# Maturing a Nanobody Against a TetR Family Regulator, One Substitution at a Time

The target is a TetR family transcriptional regulator from Enterobacteriaceae, possibly one domain of it; proteins of this family typically bind DNA and repress genes. The binder is a nanobody. Structures and rankings here are all computed, and no experiment stands behind them.

Target sequence: MSDTTPKRKNDPEGLKKRILAGALQTFAEYGMQGARMEQIAELAQTTKRIVVYHFINKEKLYIEVLEQVYQAIR

Starting nanobody: QVQLVETGGGSVQAGDSLTLSCAASERIDGLIAMGWYRQVPGKEREPVAALLVGDGRTNYADSVEGRFTISRDNAKNTMYLRMSSLKPEDTAVYYCAADRISDDGVETYYWGQGTQVTVSS

The two are predicted to dock like this:
């Protein structure tokens, strides 16, 4: 059984940014109700388990995405 | 093989406090995160609290924020969940979890066996 997954560094701030980017894309496409944590994790090149460690649930993640968008507009 | 063992569960009354412990049988190399989950029969296991090893950040479910505190003692390979102001809704089996990454980039995770917390009104 071969595994060709690239090595990951323990870079929680960089990973947080990737998760937020994937979440923004997913919420924009499917809305809050339709978005799935598994899809967000896939876009961020991580697992649902790691996303949960960073944000706990969709609701908290959604709030963080909105906050990020608000800051970018300013 | 690394094993996680929860202790500290029990039966208490609403308003009481409990501290759960999660001891690892040995140091976990490449540890990236630890956390607590809980499960009520007939429902899916839900996240309660998380600790990110890289920067020490903690996260909590809204239902427990302000009442529960996750912490870690690296010297003892042990994580804790201090639970205060317990409510009947906190009744569940509590599981600890840990996630690591090997030098090869392979993610591995561990679960404990669970410990029952019962809160009576």
């Amino acid at each position: 059984m071969s595994d060709t997954t690239p090595k990951r560094k323990n870079d929680p701030e960089g990973l947080k940014k990737r998760i937020l980017a994937g979440a923004l894309q997913t919420f924009a496409e499917y809305g809050m109700q339709g978005a799935r944590m598994e899809q967000i994790a896939e876009l961020a090149q991580t697992t649902k388990r790691i996303v949960v460690y960073h944000f706990i649930n969709k609701e908290k993640l959604y709030i963080e995405v909105l906050e990020q968008v608000y800051q970018a507009i300013r | 093989q690394v094993q996680l063992v929860e202790t500290g569960g029990g039966s208490v009354q609403a308003g009481d406090s409990l501290t759960l412990s999660c001891a690892a049988s040995e140091r976990i190399d490449g540890l990236i995160a630890m956390g607590w989950y809980r499960q009520v029969p007939g429902k899916e296991r839900e996240p309660v609290a998380a600790l990110l090893v890289g920067d020490g950040r903690t996260n909590y479910a809204d239902s427990v924020e302000g009442r529960f505190t996750i912490s870690r003692d690296n010297a003892k390979n042990t994580m804790y969940l201090r639970m205060s102001s317990l409510k009947p809704e906190d009744t569940a089996v509590y599981y600890c979890a840990a996630d690591r990454i090997s030098d090869d980039g392979v993610e591995t995770y561990y679960w404990g066996q669970g410990t029952q917390v019962t809160v009576s009104s």

Both chains are numbered sequentially from their first residue, so antibody numbering schemes do not apply. A97S means that alanine 97 of the binder becomes serine.

In the starting model, the nanobody sits on a mostly helical face of the target. At its center, binder Asp99 (CDR3) forms a salt bridge with target Arg49, hydrogen-bonds to target Tyr53 and also lies against target Ile50. Binder Tyr109 covers target Arg49. From CDR1 and CDR2, binder Ala33, Ala50 and Leu52 line target Tyr53, while binder Asn59 hydrogen-bonds to the backbone of target Tyr53 and His54. At the edge, binder Asp62 and Glu65 pair with target Lys60.

Each round tests a change on the best design so far, the baseline. Try to guess each result before reading on.

## 1. A97S

Ala97 lies in CDR3, where its small side chain makes only slight contact with target Arg49 and Tyr53. The substitution adds a hydroxyl group. Predicted binding is stronger, and Ser97 joins the baseline. It now hydrogen-bonds to target Tyr53, which probably explains the gain, and binder Glu107 newly touches target Thr47.

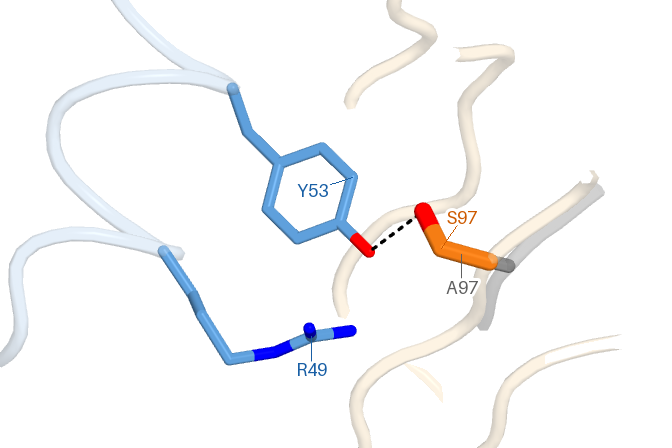
A97S in close-up, with the old side chain in gray, the new one in orange and target residues Arg49 and Tyr53 in blue. Dashes in these pictures mark polar contacts in a single prediction; the text counts only contacts that most of the models share.

## 2. I101Y

Ile101, also in CDR3, has no lasting contact with the target in the baseline. Tyrosine is larger and aromatic. The variant ranks better and becomes the new baseline. Tyr101 lies against target Arg8, and its broad ring likely covers that long side chain better than isoleucine could. The gain comes despite binder Ile32 losing target Asn10 and binder Asp55 sitting near target Glu13, also negative.

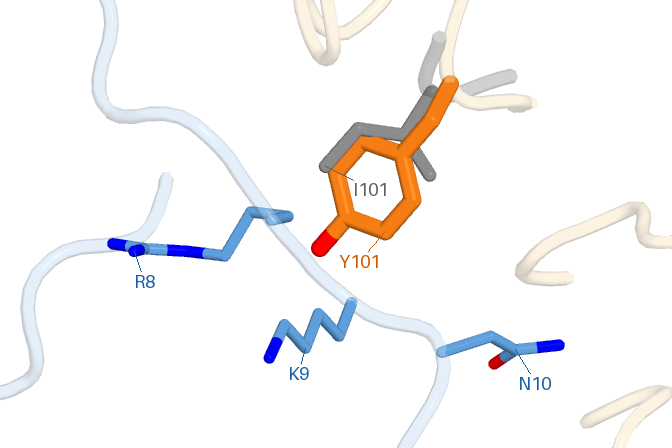
I101Y in close-up, with target residues Arg8, Lys9 and Asn10.

## 3. G30Y + L52Q

Gly30 in CDR1 touches nothing on the target. Leu52 in CDR2 rests on target Tyr53 and His54. This pair scores below the baseline, which stays. Tyr30 finds no contact either. Gln52 keeps both neighbors and hydrogen-bonds to the backbone of target Tyr53, but binder Asn59 loses its own bond there. One polar contact may simply have replaced another, though the two substitutions are not separated.

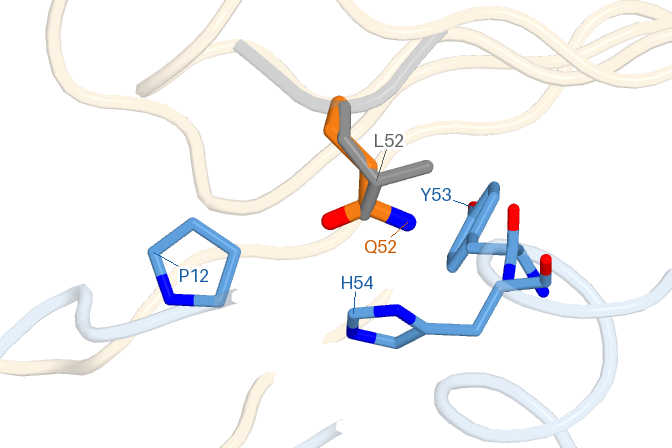
L52Q in close-up, with target residues Pro12, Tyr53 and His54.

## 4. I32A + S97A

Ile32 in CDR1 now rests on target Ile50, and Ser97 supplies the hydrogen bond to target Tyr53. Both become alanine. Predicted binding is far weaker, and the baseline is kept. The model no longer places the binder reliably, so new contacts cannot be read. Losing greasy bulk and a hydrogen bond together is a plausible cause, but the shares of each are unknown.

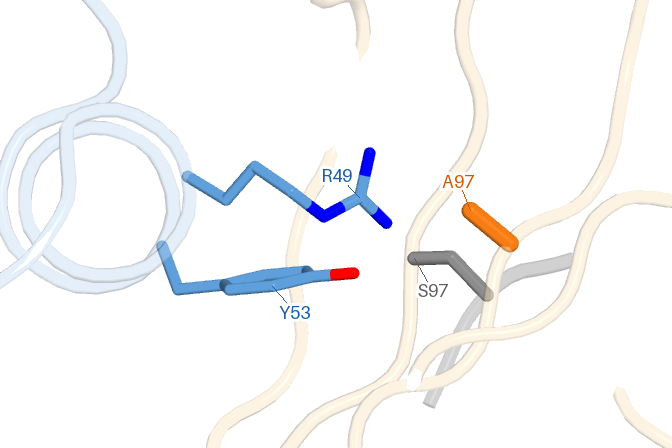
S97A in close-up, with target residues Arg49 and Tyr53.

## 5. D99E

Asp99 is the central acid, bonded to target Arg49 and Tyr53 and touching target Ile50. Glutamate keeps the negative charge on a longer side chain. The variant ranks far worse, and Asp99 stays. No dependable arrangement emerges from the model. Since the charge is unchanged, the extra length is the likely problem.

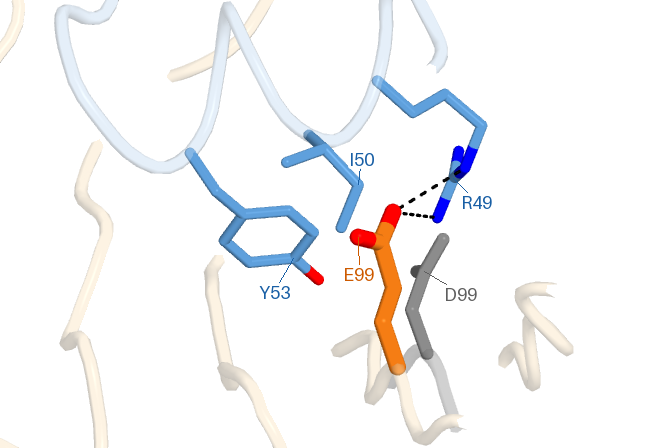
D99E in close-up, with target residues Arg49, Ile50 and Tyr53.

## 6. Y109L

Tyr109 in CDR3 lays its ring against target Arg49. Leucine is still greasy but has no ring. It scores far below the baseline, which remains in place. The predicted pose falls apart, perhaps because leucine cannot cover the arginine as an aromatic ring does.

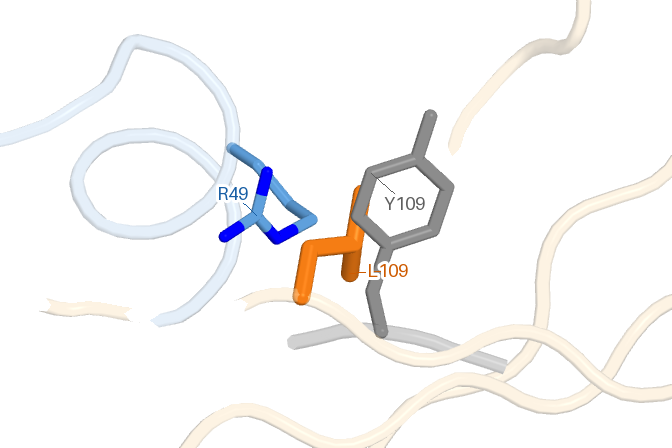
Y109L in close-up, with target residue Arg49.

## 7. G35D

Gly35 in CDR1 has no side chain and only grazes target Tyr53. Aspartate brings both bulk and negative charge. Predicted binding is far weaker, so glycine is retained. The binder's position is no longer trustworthy in the model; a likely reason is that this close-fitting spot has little room for a charged side chain.

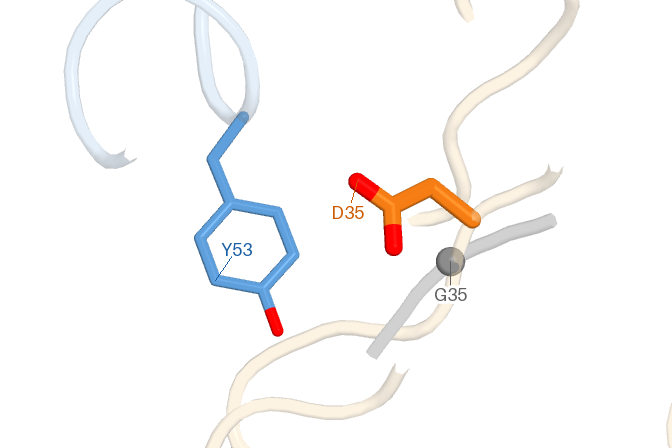
G35D in close-up, with target residue Tyr53.

## 8. Y109V

The same Tyr109, still lying on target Arg49, is now replaced by valine, which is smaller than leucine and also lacks a ring. Again the variant ranks far worse and is set aside. With no reliable pose, contacts cannot be compared, but the result fits the idea that this position needs a large aromatic side chain.

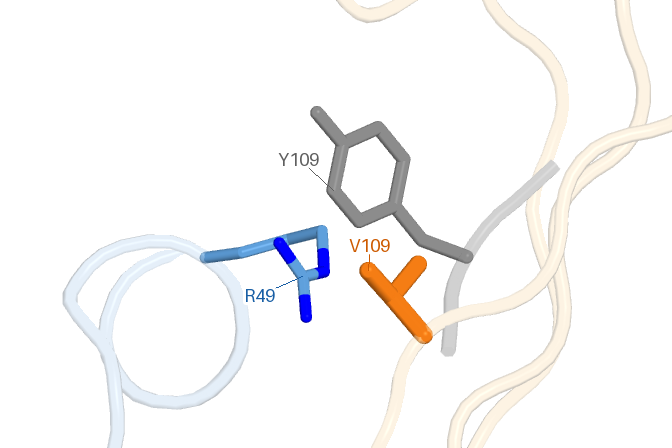
Y109V in close-up, with target residue Arg49.

## 9. R57N

Arg57 in CDR2 has mixed company: a salt bridge with target Glu13, a hydrogen bond to target His54, and target Lys16 nearby with the same positive charge. Asparagine is shorter and neutral. The score is about level with the baseline, so Arg57 stays. Asn57 makes no lasting contact. Perhaps the arginine's attractions and its repulsion roughly cancel.

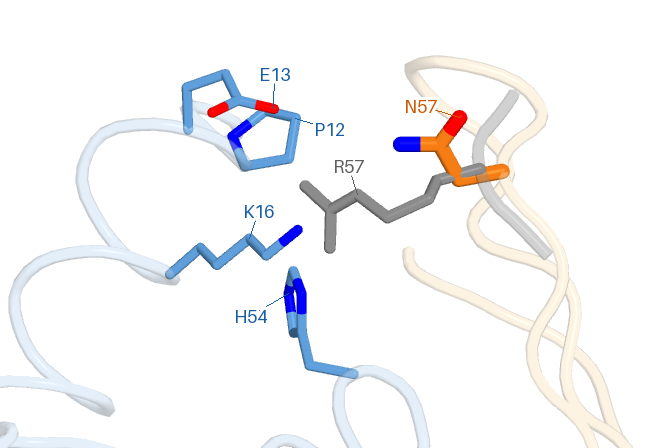
R57N in close-up, with target residues Pro12, Glu13, Lys16 and His54.

## 10. V106I + E107W

Val106 in CDR3 has no lasting contact with the target. Its neighbor Glu107 hydrogen-bonds to target Thr47 and also touches target Ile50. Isoleucine adds a little bulk; tryptophan swaps an acid for a large ring. Together they score far below the baseline, which is unchanged. The model loses the pose, and this pair cannot show which substitution is responsible.

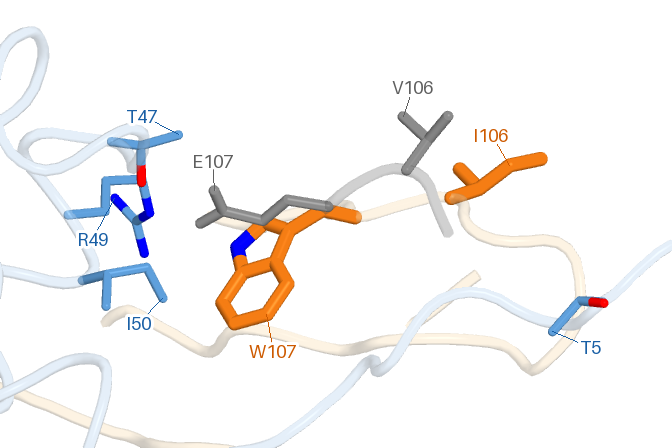
E107W and V106I in close-up, with target residues Thr5, Thr47, Arg49 and Ile50.

## 11. A33T + V106Y

Ala33 in CDR1 sits against target Tyr53, while Val106 still touches nothing. Threonine is bulkier and more polar than alanine, and tyrosine is much larger than valine. Predicted binding is far weaker, and neither change is kept. No reliable pose remains. Added size may be hard to fit at one or both sites, but the pair leaves that open.

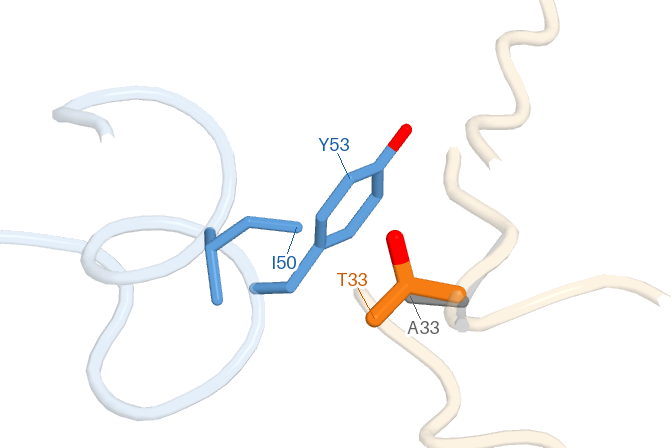
A33T in close-up, laid onto the earlier design's pose, with target residues Ile50 and Tyr53.

## 12. Y101K

Tyr101, gained earlier, rests on target Arg8. Lysine replaces the ring with a flexible, positively charged chain. The variant ranks worse, and Tyr101 stays. Lys101 makes only faint contact with target Lys9 and Asn10, and binder Glu107 loses its packing against target Thr47. A positive charge is probably unwelcome beside target Arg8 and Lys9.

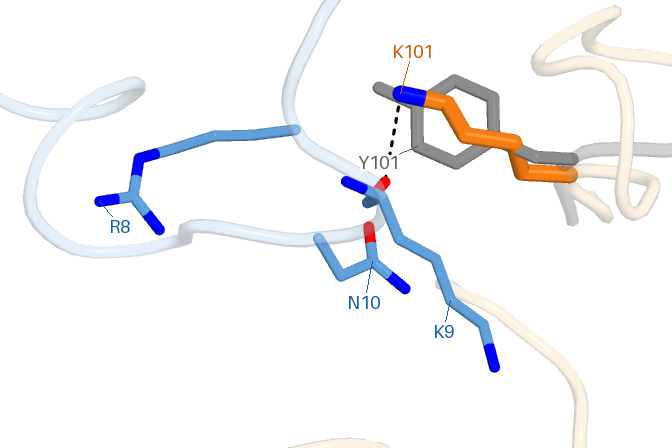
Y101K in close-up, with target residues Arg8, Lys9 and Asn10.

## 13. G30T + L52I

Gly30 remains free of the target, and Leu52 still rests on target Tyr53 and His54. Threonine is a modest addition at 30; isoleucine keeps position 52 greasy but changes its shape. The pair scores above the baseline and replaces it. Ile52 keeps both neighbors and adds target Pro12, while Thr30 touches nothing. The extra greasy contact is a reasonable explanation, though Thr30's share is untested.

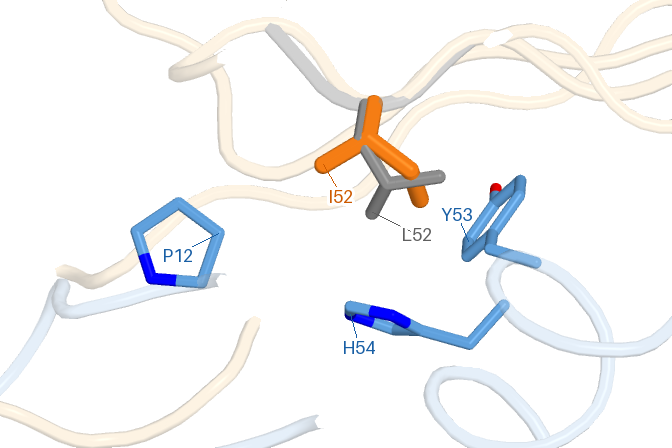
L52I in close-up, with target residues Pro12, Tyr53 and His54.

## 14. E107W

Here tryptophan at 107 is tried alone. Glu107 still hydrogen-bonds to target Thr47 and lies against target Thr47 and Ile50. Predicted binding is weaker, and Glu107 is kept. The pose survives, with Trp107 covering target Thr47, Arg49 and Ile50. More surface is touched, yet the hydrogen bond and the negative charge are gone, which may matter more.

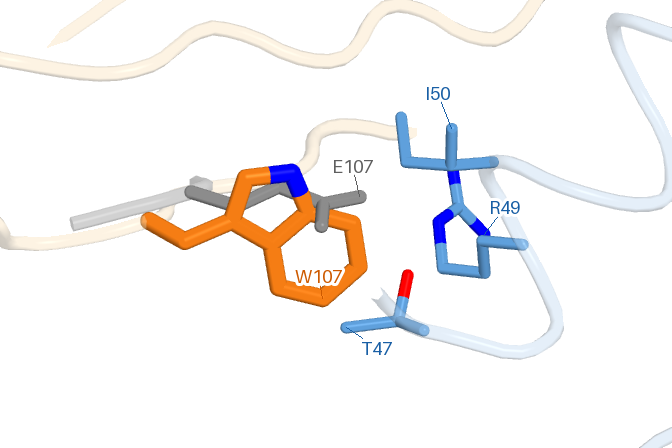
E107W in close-up, with target residues Thr47, Arg49 and Ile50.

## 15. I52A

Ile52 now spans target Pro12, Tyr53 and His54. Alanine cuts most of that side chain away. The variant ranks far worse, leaving the baseline as it was. The model cannot settle on a pose, and the lost greasy bulk is the likely reason.

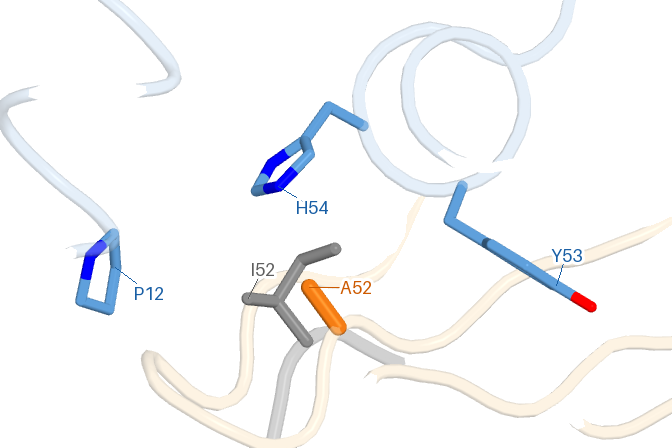
I52A in close-up, with target residues Pro12, Tyr53 and His54.

## 16. D99N

Asp99 keeps its salt bridge with target Arg49, its hydrogen bond to target Tyr53 and its contact with target Ile50. Asparagine is nearly the same size but neutral. It scores far below the baseline, and Asp99 stays. With size almost constant, the missing negative charge is the natural suspect for the lost pose.

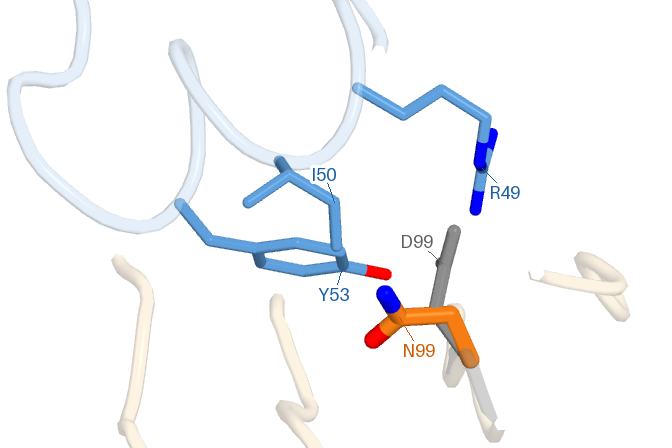
D99N in close-up, laid onto the earlier design's pose, with target residues Arg49, Ile50 and Tyr53.

## 17. A33V + D99N

The neutral Asn99 returns, now with valine in place of Ala33, the small residue against target Tyr53. Predicted binding is far weaker, and the baseline holds. There is again no dependable pose. D99N alone gave the same result, so this round says little about valine at 33.

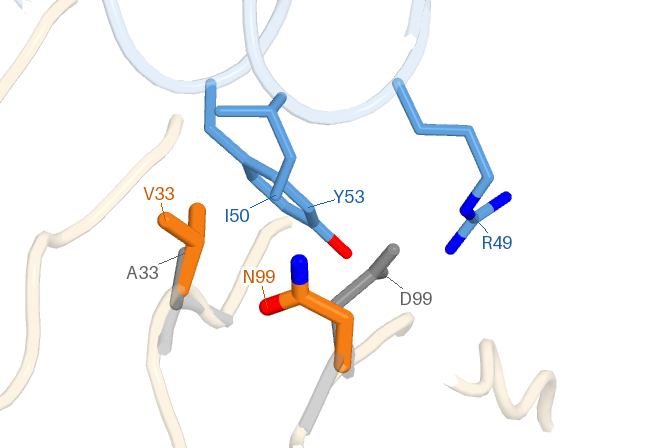
D99N and A33V in close-up, laid onto the earlier design's pose, with target residues Arg49, Ile50 and Tyr53.

## The resulting design

The best design overall is the one from round 13, carrying G30T, L52I, A97S and I101Y. It ranks far better than the start, with a confidently modelled interface.

Final nanobody: QVQLVETGGGSVQAGDSLTLSCAASERIDTLIAMGWYRQVPGKEREPVAALIVGDGRTNYADSVEGRFTISRDNAKNTMYLRMSSLKPEDTAVYYCSADRYSDDGVETYYWGQGTQVTVSS

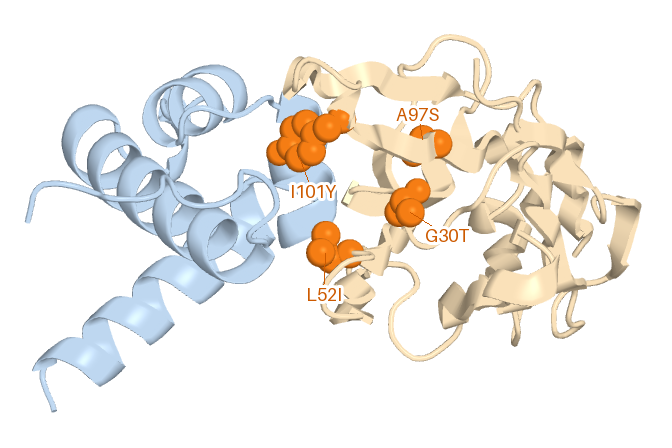
The whole final complex, with the target in pale blue, the binder in pale orange and the side chains that differ from the start as orange spheres.

## What this target wants from a binder

The predictions favor a compact acid at the center. Binder Asp99 meets target Arg49 and Tyr53, and neither a longer acid nor a neutral look-alike replaces it. Beside it, position 109 calls for a large aromatic side chain over target Arg49; leucine and valine both fail in the model.

Position 52 favors a branched, greasy side chain against target Pro12, Tyr53 and His54. Alanine is too small, and glutamine did worse in a pair. Serine at 97 adds a useful hydrogen bond to target Tyr53. At 101, near target Arg8, Lys9 and Asn10, tyrosine is favored over isoleucine and lysine. Glutamate at 107 is favored over tryptophan.

Position 57 is more forgiving, since arginine and asparagine score alike. Gly35 should stay small and uncharged. Keeping Ala33 and Ile32 is the cautious choice, but both were changed only alongside other residues, so their own roles remain uncertain, as does any benefit from Thr30.

Above all, the predictions advise against removing the acid at 99 or the ring at 109, shrinking position 52, or adding positive charge beside the target's basic Arg8 and Lys9. A larger contact surface alone is no guarantee of a better rank.